Designing an antibody Fv against a K-box domain-containing protein

An arginine near the end of the target chain sits where the starting antibody's two variable domains meet, ringed by acidic, polar and aromatic groups. The target is a K-box domain-containing protein from Aegilops tauschii subsp. strangulata, possibly just one domain of it. All structures and outcomes here come from a computational model and remain untested by experiment.

Target sequence: MLVIPELEQEVKLQSESKSTRKELRHLRMERDSVEDTIHRLEWSLQFEDLTENEKGKLLSEHDNLLQKLKGIRCLLRDAQMQHHQKFHKVWGQLMKTGYQNSRFAHQVMYL

Starting design: VH: QVQLVQSGAEVKKPGASVKVSCKASGYSITYYEMVWVRQAPGQGLEWMGDLNPYVDFAFYSENFKGRVTMTRDTSTSTVYMELSSLRSEDTAVYYCARFNDDDDALDHWGQGTLVTVSS VL: DIQMTQSPSSLSASVGDRVTITCQASQDVALQLSWYQQKPGKAPKLLIYYTDKLEDGVPSRFSGSGSGQDYTLTISSLQPEDFATYYCLQLRFLPSTFGQGTKLEIK

Here is the predicted structure of the unmutated complex.
């Protein structure tokens, strides 16, 4: 008969949290891909026999990737902070309703 | 291409410990929780615990609290489950499974590791 | 801890039959329920996630439904390869809990 308001709020927050977690996962994957490419470039610069032209191209690409990585890390920090601020706002209500054992609450705490 | 490959079968005596490995390929273990599930002969599936990928933190079933430890090694893409103070009722097949929180499901499973505890 | 009670515990059916397996949770699991198939000697395999979503590569004869505390797996036309044990899993609460399983035998 009755839908508990705190349960409805948890379900809505789960939906929003899934969207945010998907975004964070994509950003983390992009960060890791860029980091892998940087490591491969650094290996090439250190160990391969490169012409001056090839070395110049790799150094320029390395600088571009470092700037991209900084941008991704900033987006990650901002997204995580916004998520924690939203979750903190409703955390008290979740704890009062006895839903502190929910998987959602534990996952959000450790994002 | 996600694959979870577990270490081989083990035979142990009561009181010993066992450490089962689960090597992941096709994804990074830092993106998804890893769940351990066991199945005693002829019995159903029993959840043992979850390893959180982000902070090296695990939540364990109370049935195993104090005896189970779950860890990871990102450099080898391997997750470990260690069960100590083994008893005969710990005889089971132990599975690792990836928790996909987009789908709320265990979407990939290891092949299982038989651990036999006998005198 | 949330109890998950599957019904029936075992079932015999013929090829072509419609089979229904139910899973009842002791509390509302808010659609966070998945279904697994396990054949002897093999790891479980995901069939259905989030109540009614079909995993890629799973035949369309499998379907899921439910809400709240009551969930159902349906096989619309049973095939010989569907001989297996089926488990539900709730993932809303920690500890996560499996149903006790339903053994499906083809007769």

That arginine is R103, part of a site that also includes a helical stretch rich in lysine and arginine. Binder residues are marked VH or VL, and unmarked residues belong to the target. Numbering runs sequentially along each chain, not by an antibody scheme. Each mutant is made from and compared with the reference, the best design so far.

1. Problem: In CDR-H2, VH N52 grazes Y110, while VH Y54 lies against R28 and hydrogen-bonds to it. In CDR-L3, the VL L91 backbone hydrogen-bonds to R103. What do VH N52R, VH Y54K and VL L91T do together? Solution: The mutant ranks about level, so the reference stays. VH R52 bonds to the backbones of H106 and Y110, VH K54 puts a like charge beside R28, and VL T91 keeps the backbone bond. Gains and costs may cancel.

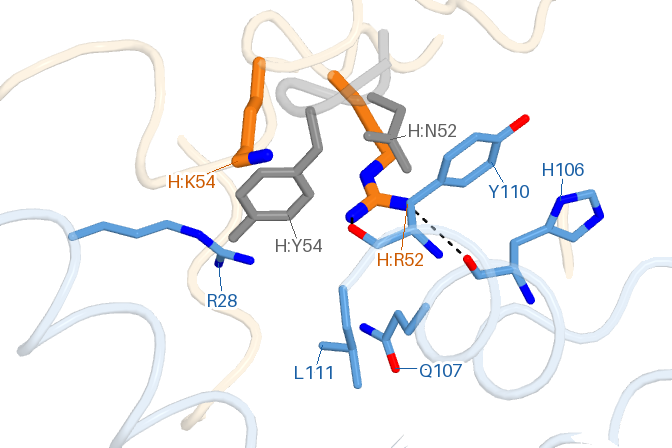
VH Y54K and N52R near R28, H106 and Y110, with old side chains in gray, new ones in orange and target residues in blue. Dashes in these pictures mark polar contacts in a single prediction; only those that persist from model to model count as bonds in the text.

2. Problem: VH Y54F removes only the hydroxyl from the ring that contacts R28. How does it fare? Solution: The ranking hardly moves, and the swap is not kept. Phenylalanine still rests on R28 without the hydrogen bond, which suggests that the bond contributes little.

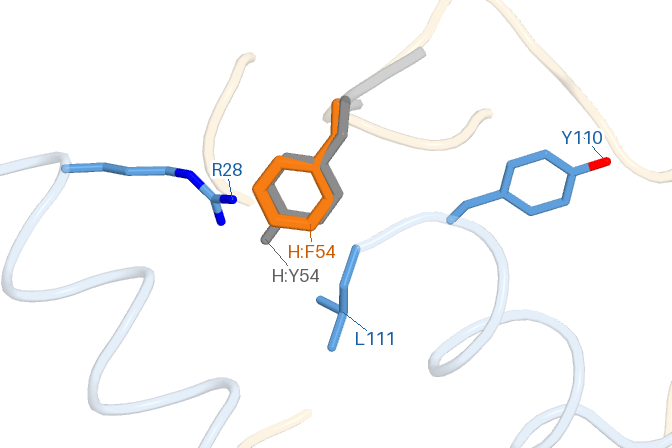
VH Y54F with R28, Y110 and L111.

3. Problem: VH Y31, in CDR-H1, touches M29 and hydrogen-bonds to D32. VL L91 bonds to R103 through its backbone, as VL L94 does to N101 while lying against R103 and H106. What follows from VH Y31N, VL L91A and VL L94I? Solution: The result is roughly a tie, leaving the reference in place. VH N31 contacts R25 instead, and both VL positions keep their contacts, plausibly because backbone bonds need no particular side chain. New packing on L111 and S102 may offset the losses.

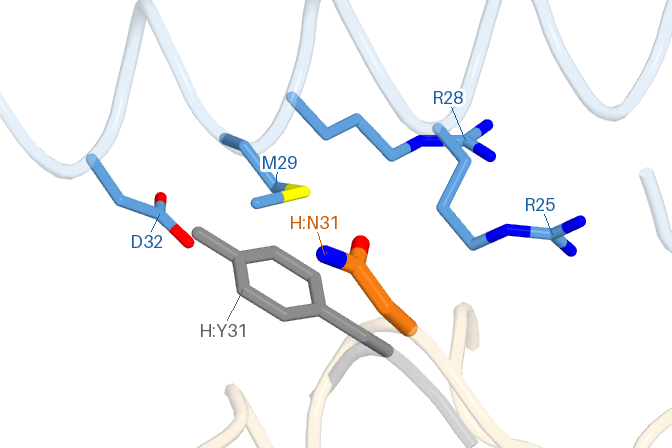
VH Y31N with R25, R28, M29 and D32.

4. Problem: Next to VL L91, VL R92 forms a salt bridge with E10 and a backbone bond with R103, and VL F93 rests on target Y99. What is the effect of VL L91V, R92K and F93L? Solution: This mutant ranks lower and is dropped. The model cannot place it reliably, so its contacts are unknown. Changing neighboring residues together may unsettle CDR-L3, but no single swap can be blamed.

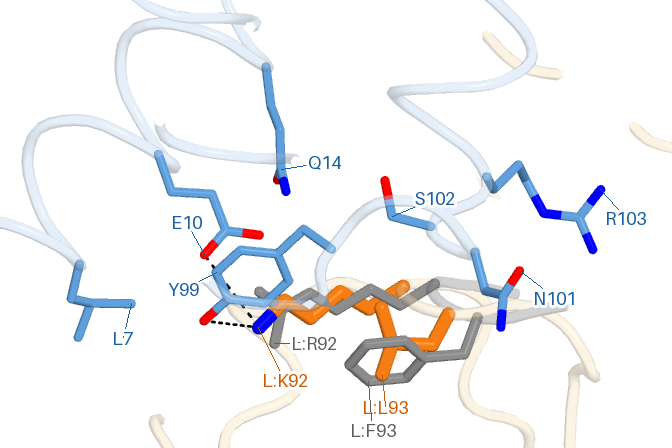
VL R92K and F93L with E10, target Y99 and R103.

5. Problem: VH E33 pairs with R103, VH V55 brushes Y110, and VL R92 pairs with E10. Where do VH E33R, VH V55I and VL R92T leave the design? Solution: It ranks lower, and the reference stands. No dependable pose emerges. Repulsion between VH R33 and R103 is a plausible cause, as is losing the partner for E10.

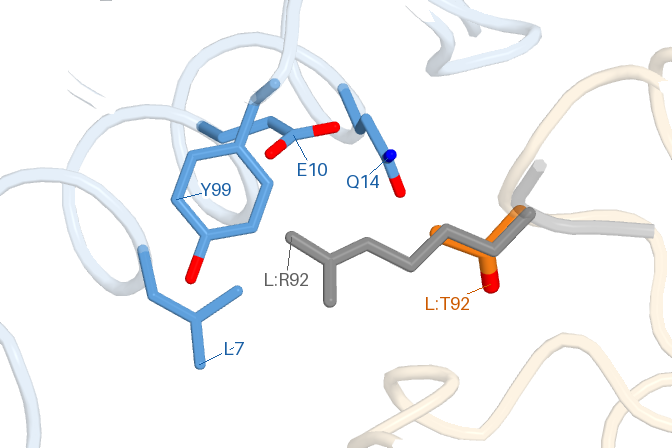
VL R92T laid onto the earlier design's pose, with L7, E10, Q14 and target Y99.

6. Problem: VH F59, in CDR-H2, lies against H106. What does adding a hydroxyl with VH F59Y do? Solution: The two designs rank about equally, so the swap is set aside. Tyrosine only skims H106, suggesting that close packing here is not critical.

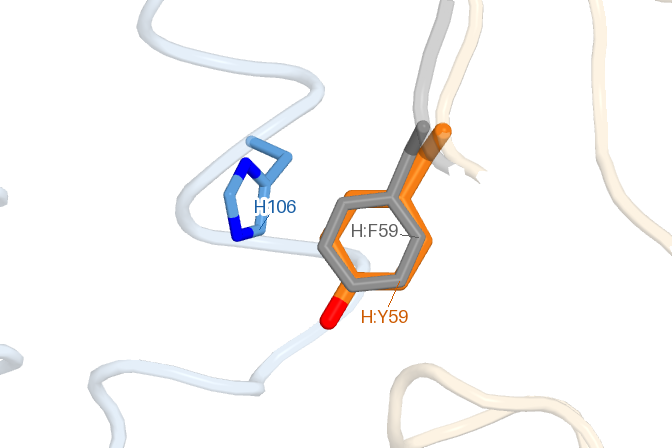
VH F59Y beside H106.

7. Problem: In CDR-H3, VH F99 rests on R103 and VH D102 forms a salt bridge with R25. In CDR-L1, VL D28 grazes L7. How do VH F99Y, VH D102N and VL D28N fare? Solution: The mutant ranks higher and becomes the reference, with all three swaps retained. VH Y99 keeps the packing and adds a hydrogen bond to Q107. VH N102 bonds to R25 and the K18 backbone and touches K22, while VH D101 settles against R21. VL N28 still only grazes L7. The richer CDR-H3 network is the likely reason, though no swap is isolated.

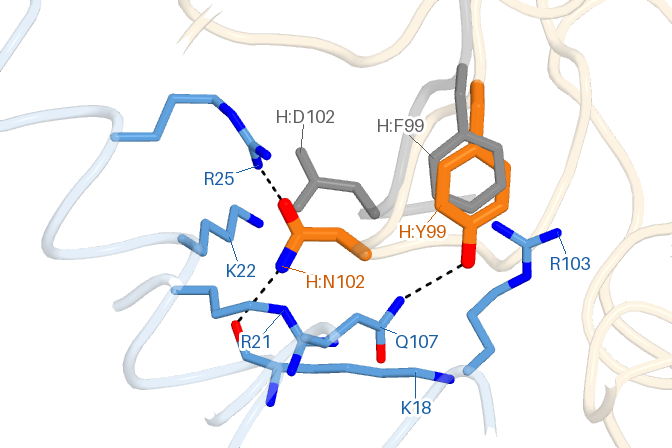
VH D102N and F99Y with K18, K22, R25, R103 and Q107.

8. Problem: VH D50 forms a salt bridge with R103, VL L91 touches and backbone-bonds to the same arginine, and VH V55 now lies against Y110. What comes of VH D50N, VH V55I and VL L91I? Solution: Little changes in rank, and none is kept. Both isoleucines preserve the earlier contacts, but VH N50 hardly reaches R103, and the VH E33 salt bridge disappears too. The contacts do not explain why this costs so little.

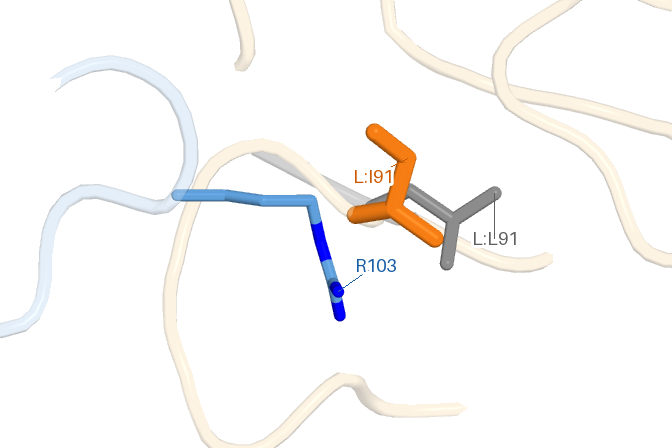
VL L91I beside R103.

9. Problem: In the current reference, VH Y54 makes only glancing contact with R28. What happens with VH Y54R? Solution: It ranks far higher and is carried forward. The arginine lies along R28 despite their like charges and hydrogen-bonds to the Y110 backbone. Its long, flat-ended side chain may bridge these residues in a way that lysine and phenylalanine, tried on the earlier reference, do not.

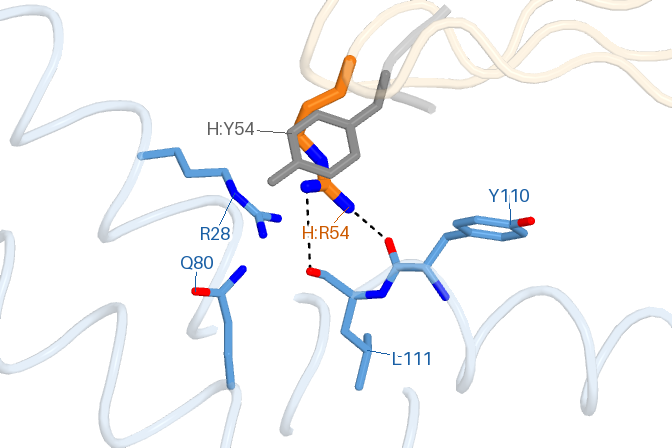
VH Y54R with R28, Y110 and L111.

10. Problem: VH D101 forms salt bridges with R21 and R25, and also packs against R21 and bonds to it through the backbone. What is the effect of VH D101L? Solution: The mutant ranks far lower and is discarded, with no trustworthy pose. Leucine offers these arginines neither charge nor a side-chain hydrogen bond, so this lone swap points to the carboxylate as an anchor.

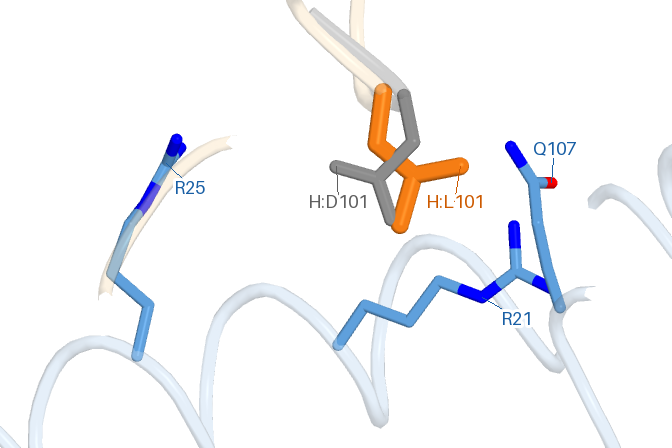
VH D101L with R21, R25 and Q107.

11. Problem: VH V55 contacts Y110, VH F59 contacts H106, and VL S96, in CDR-L3, hydrogen-bonds to R103. How does the design respond to VH V55M, VH F59H and VL S96R? Solution: It ranks much lower, so the reference holds. VH H59 still meets H106, but VH M55 has no lasting contact, and VL R96 presses a positive charge against R103. The links from VH D50 to R103, VH Y99 to Q107 and VL L94 to N101 vanish. Crowding around R103 is a likely contributor.

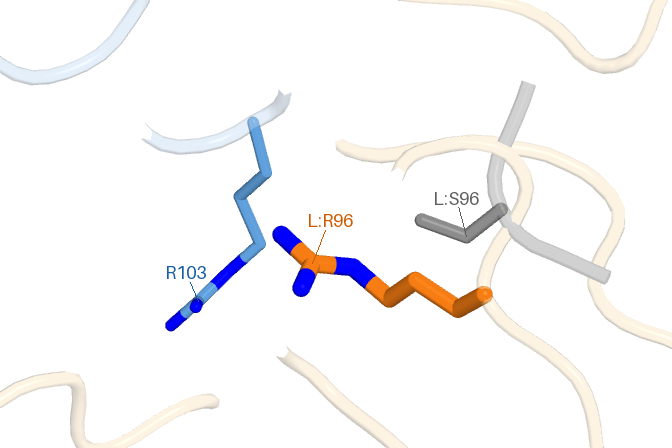
VL S96R beside R103.

12. Problem: VH Y99 touches R103 and bonds to Q107, VH D101 pairs with R21 and R25, and VL L94 contacts N101, R103 and H106. What do VH Y99L, VH D101N and VL L94E do? Solution: Together they rank lower and are not kept. VL E94 gains a salt bridge with R103, but VH L99 scarcely reaches that arginine. VH N101 hydrogen-bonds to R25, while VH D103 takes over the salt bridges with R21 and R25. The rearranged loop apparently compensates only in part.

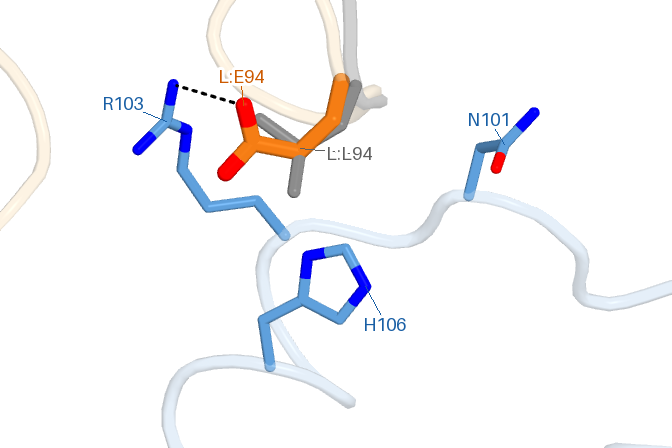
VL L94E with target N101, R103 and H106.

13. Problem: VH Y99 contacts R103 and Q107, VH D101 holds R21 and R25, and VL F93 rests on target Y99. What results from VH Y99F, VH D101A and VL F93Y? Solution: This combination ranks far lower and is dropped. VH F99 packs without bonding to Q107, VL Y93 makes only faint contacts, and VH A101 touches R21 with no salt bridge. VH Y31 and VH N102 also lose their bonds to R25. The missing carboxylate is the leading suspect, given the result of VH D101L.

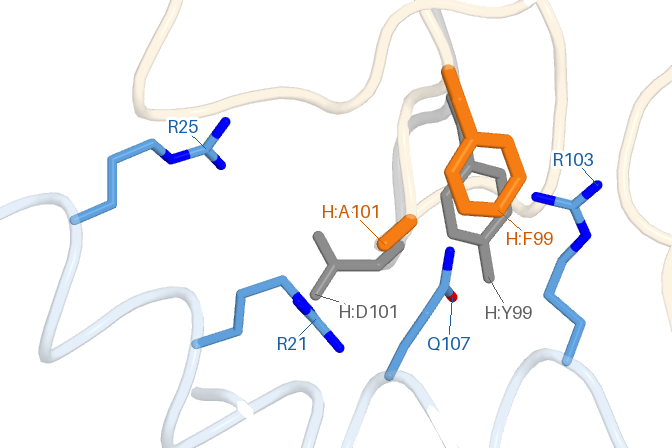
VH D101A and Y99F with R21, R25, R103 and Q107.

14. Problem: VH Y99 and the VL L91 backbone both meet R103, while VL L31, in CDR-L1, brushes V11. How do VH Y99K, VL L31R and VL L91W compare with the reference? Solution: They rank lower, leaving it unchanged. VL W91 keeps the backbone bond and packs on R103, and VL R31 finds no stable partner. VH K99 brings a like charge to R103 and loses the Q107 bond, while VH D101 lets go of R21. Repulsion and a displaced CDR-H3 may both matter.

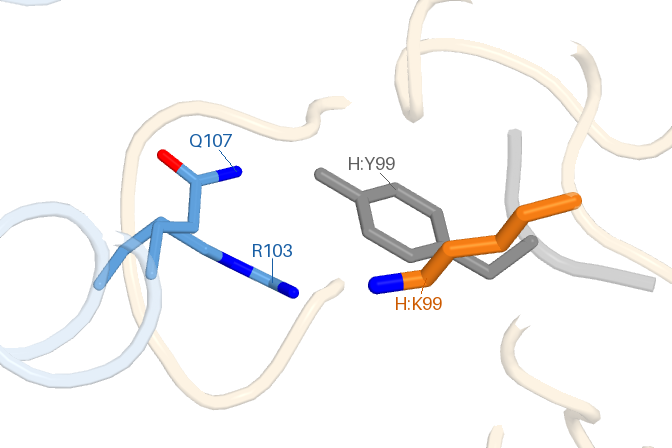
VH Y99K with R103 and Q107.

15. Problem: VH Y31 now lies against R25, R28 and M29, bonding to D32 and, through the backbone, to R25. VH N52 grazes Y110, and VL L94 contacts N101, R103 and H106. What follows from VH Y31F, VH N52L and VL L94F? Solution: The mutant ranks lower and is set aside. VL F94 packs more widely, but VH F31 loses its hydrogen bonds, and neither VH L52 nor VH V55 holds on to Y110. Those losses may add up, although VH Y31N also gave up the D32 bond in a mutant that ranked level.

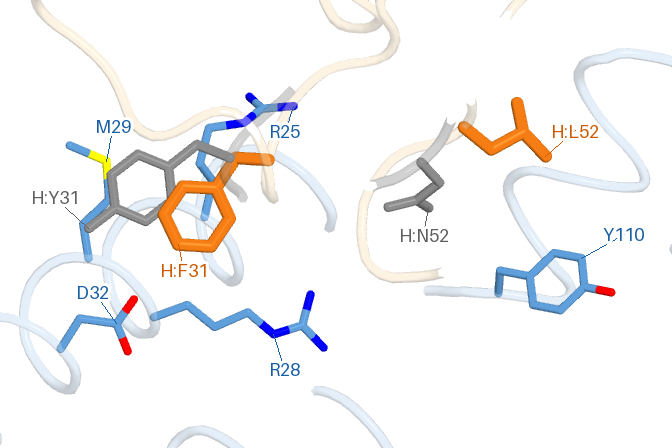
VH Y31F and N52L with R25, M29, D32 and Y110.

16. Problem: VH I29, in CDR-H1, has no lasting target contact. VH F57, in CDR-H2, rests on Y110, and VL L31 brushes V11. What do VH I29V, VH F57K and VL L31K do? Solution: The mutant ranks higher and becomes the reference. VH K57 still lies against Y110, VH V29 and VL K31 make no regular contact, and VH Y31 adds packing on D32. These small shifts do not clearly explain the gain.

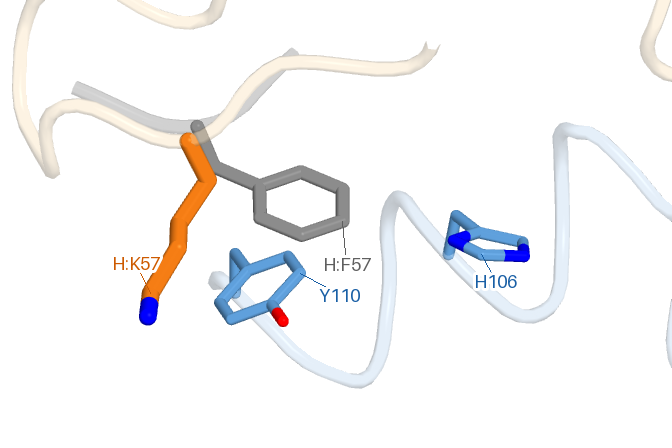
VH F57K with H106 and Y110.

Mutant 16 is the best design overall. It ranks far higher than the start, and its predicted interface is moderately confident. It carries VH I29V, Y54R, F57K, F99Y and D102N, with VL D28N and L31K.

Final design: VH: QVQLVQSGAEVKKPGASVKVSCKASGYSVTYYEMVWVRQAPGQGLEWMGDLNPRVDKAFYSENFKGRVTMTRDTSTSTVYMELSSLRSEDTAVYYCARYNDNDDALDHWGQGTLVTVSS VL: DIQMTQSPSSLSASVGDRVTITCQASQNVAKQLSWYQQKPGKAPKLLIYYTDKLEDGVPSRFSGSGSGQDYTLTISSLQPEDFATYYCLQLRFLPSTFGQGTKLEIK

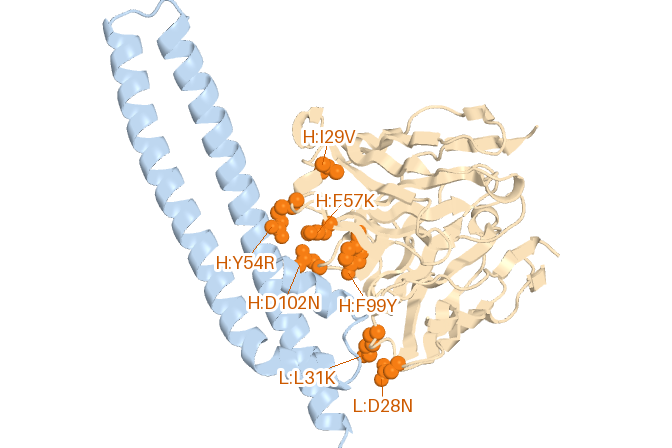
The final complex, with the target in pale blue, the binder in pale orange and side chains that differ from the start as orange spheres.

The predictions most clearly favor aspartate at VH 101, facing R21 and R25, and arginine at VH 54, spanning R28 and the Y110 backbone. Both are supported by single swaps. With less certainty, they favor tyrosine at VH 99 to cover R103 and reach Q107, and asparagine at VH 102 to bond with K18 and R25.

Around R103, the favored design keeps acidic VH E33 and D50 and small, polar VL S96, although one mutant loses the salt bridges at little cost. It also retains VL R92 opposite E10, VH D104 opposite K18, and VH Y31 against the helix from R25 to D32. VL 91 and 94 bond through their backbones and tolerate some side-chain variation.

The predictions argue against removing the charge at VH 101 and against rewriting VL 91 to 93 at once. They also disfavor positive side chains near R103: every mutant with one at VH 33, VH 99 or VL 96 ranks lower, though each carries other swaps too.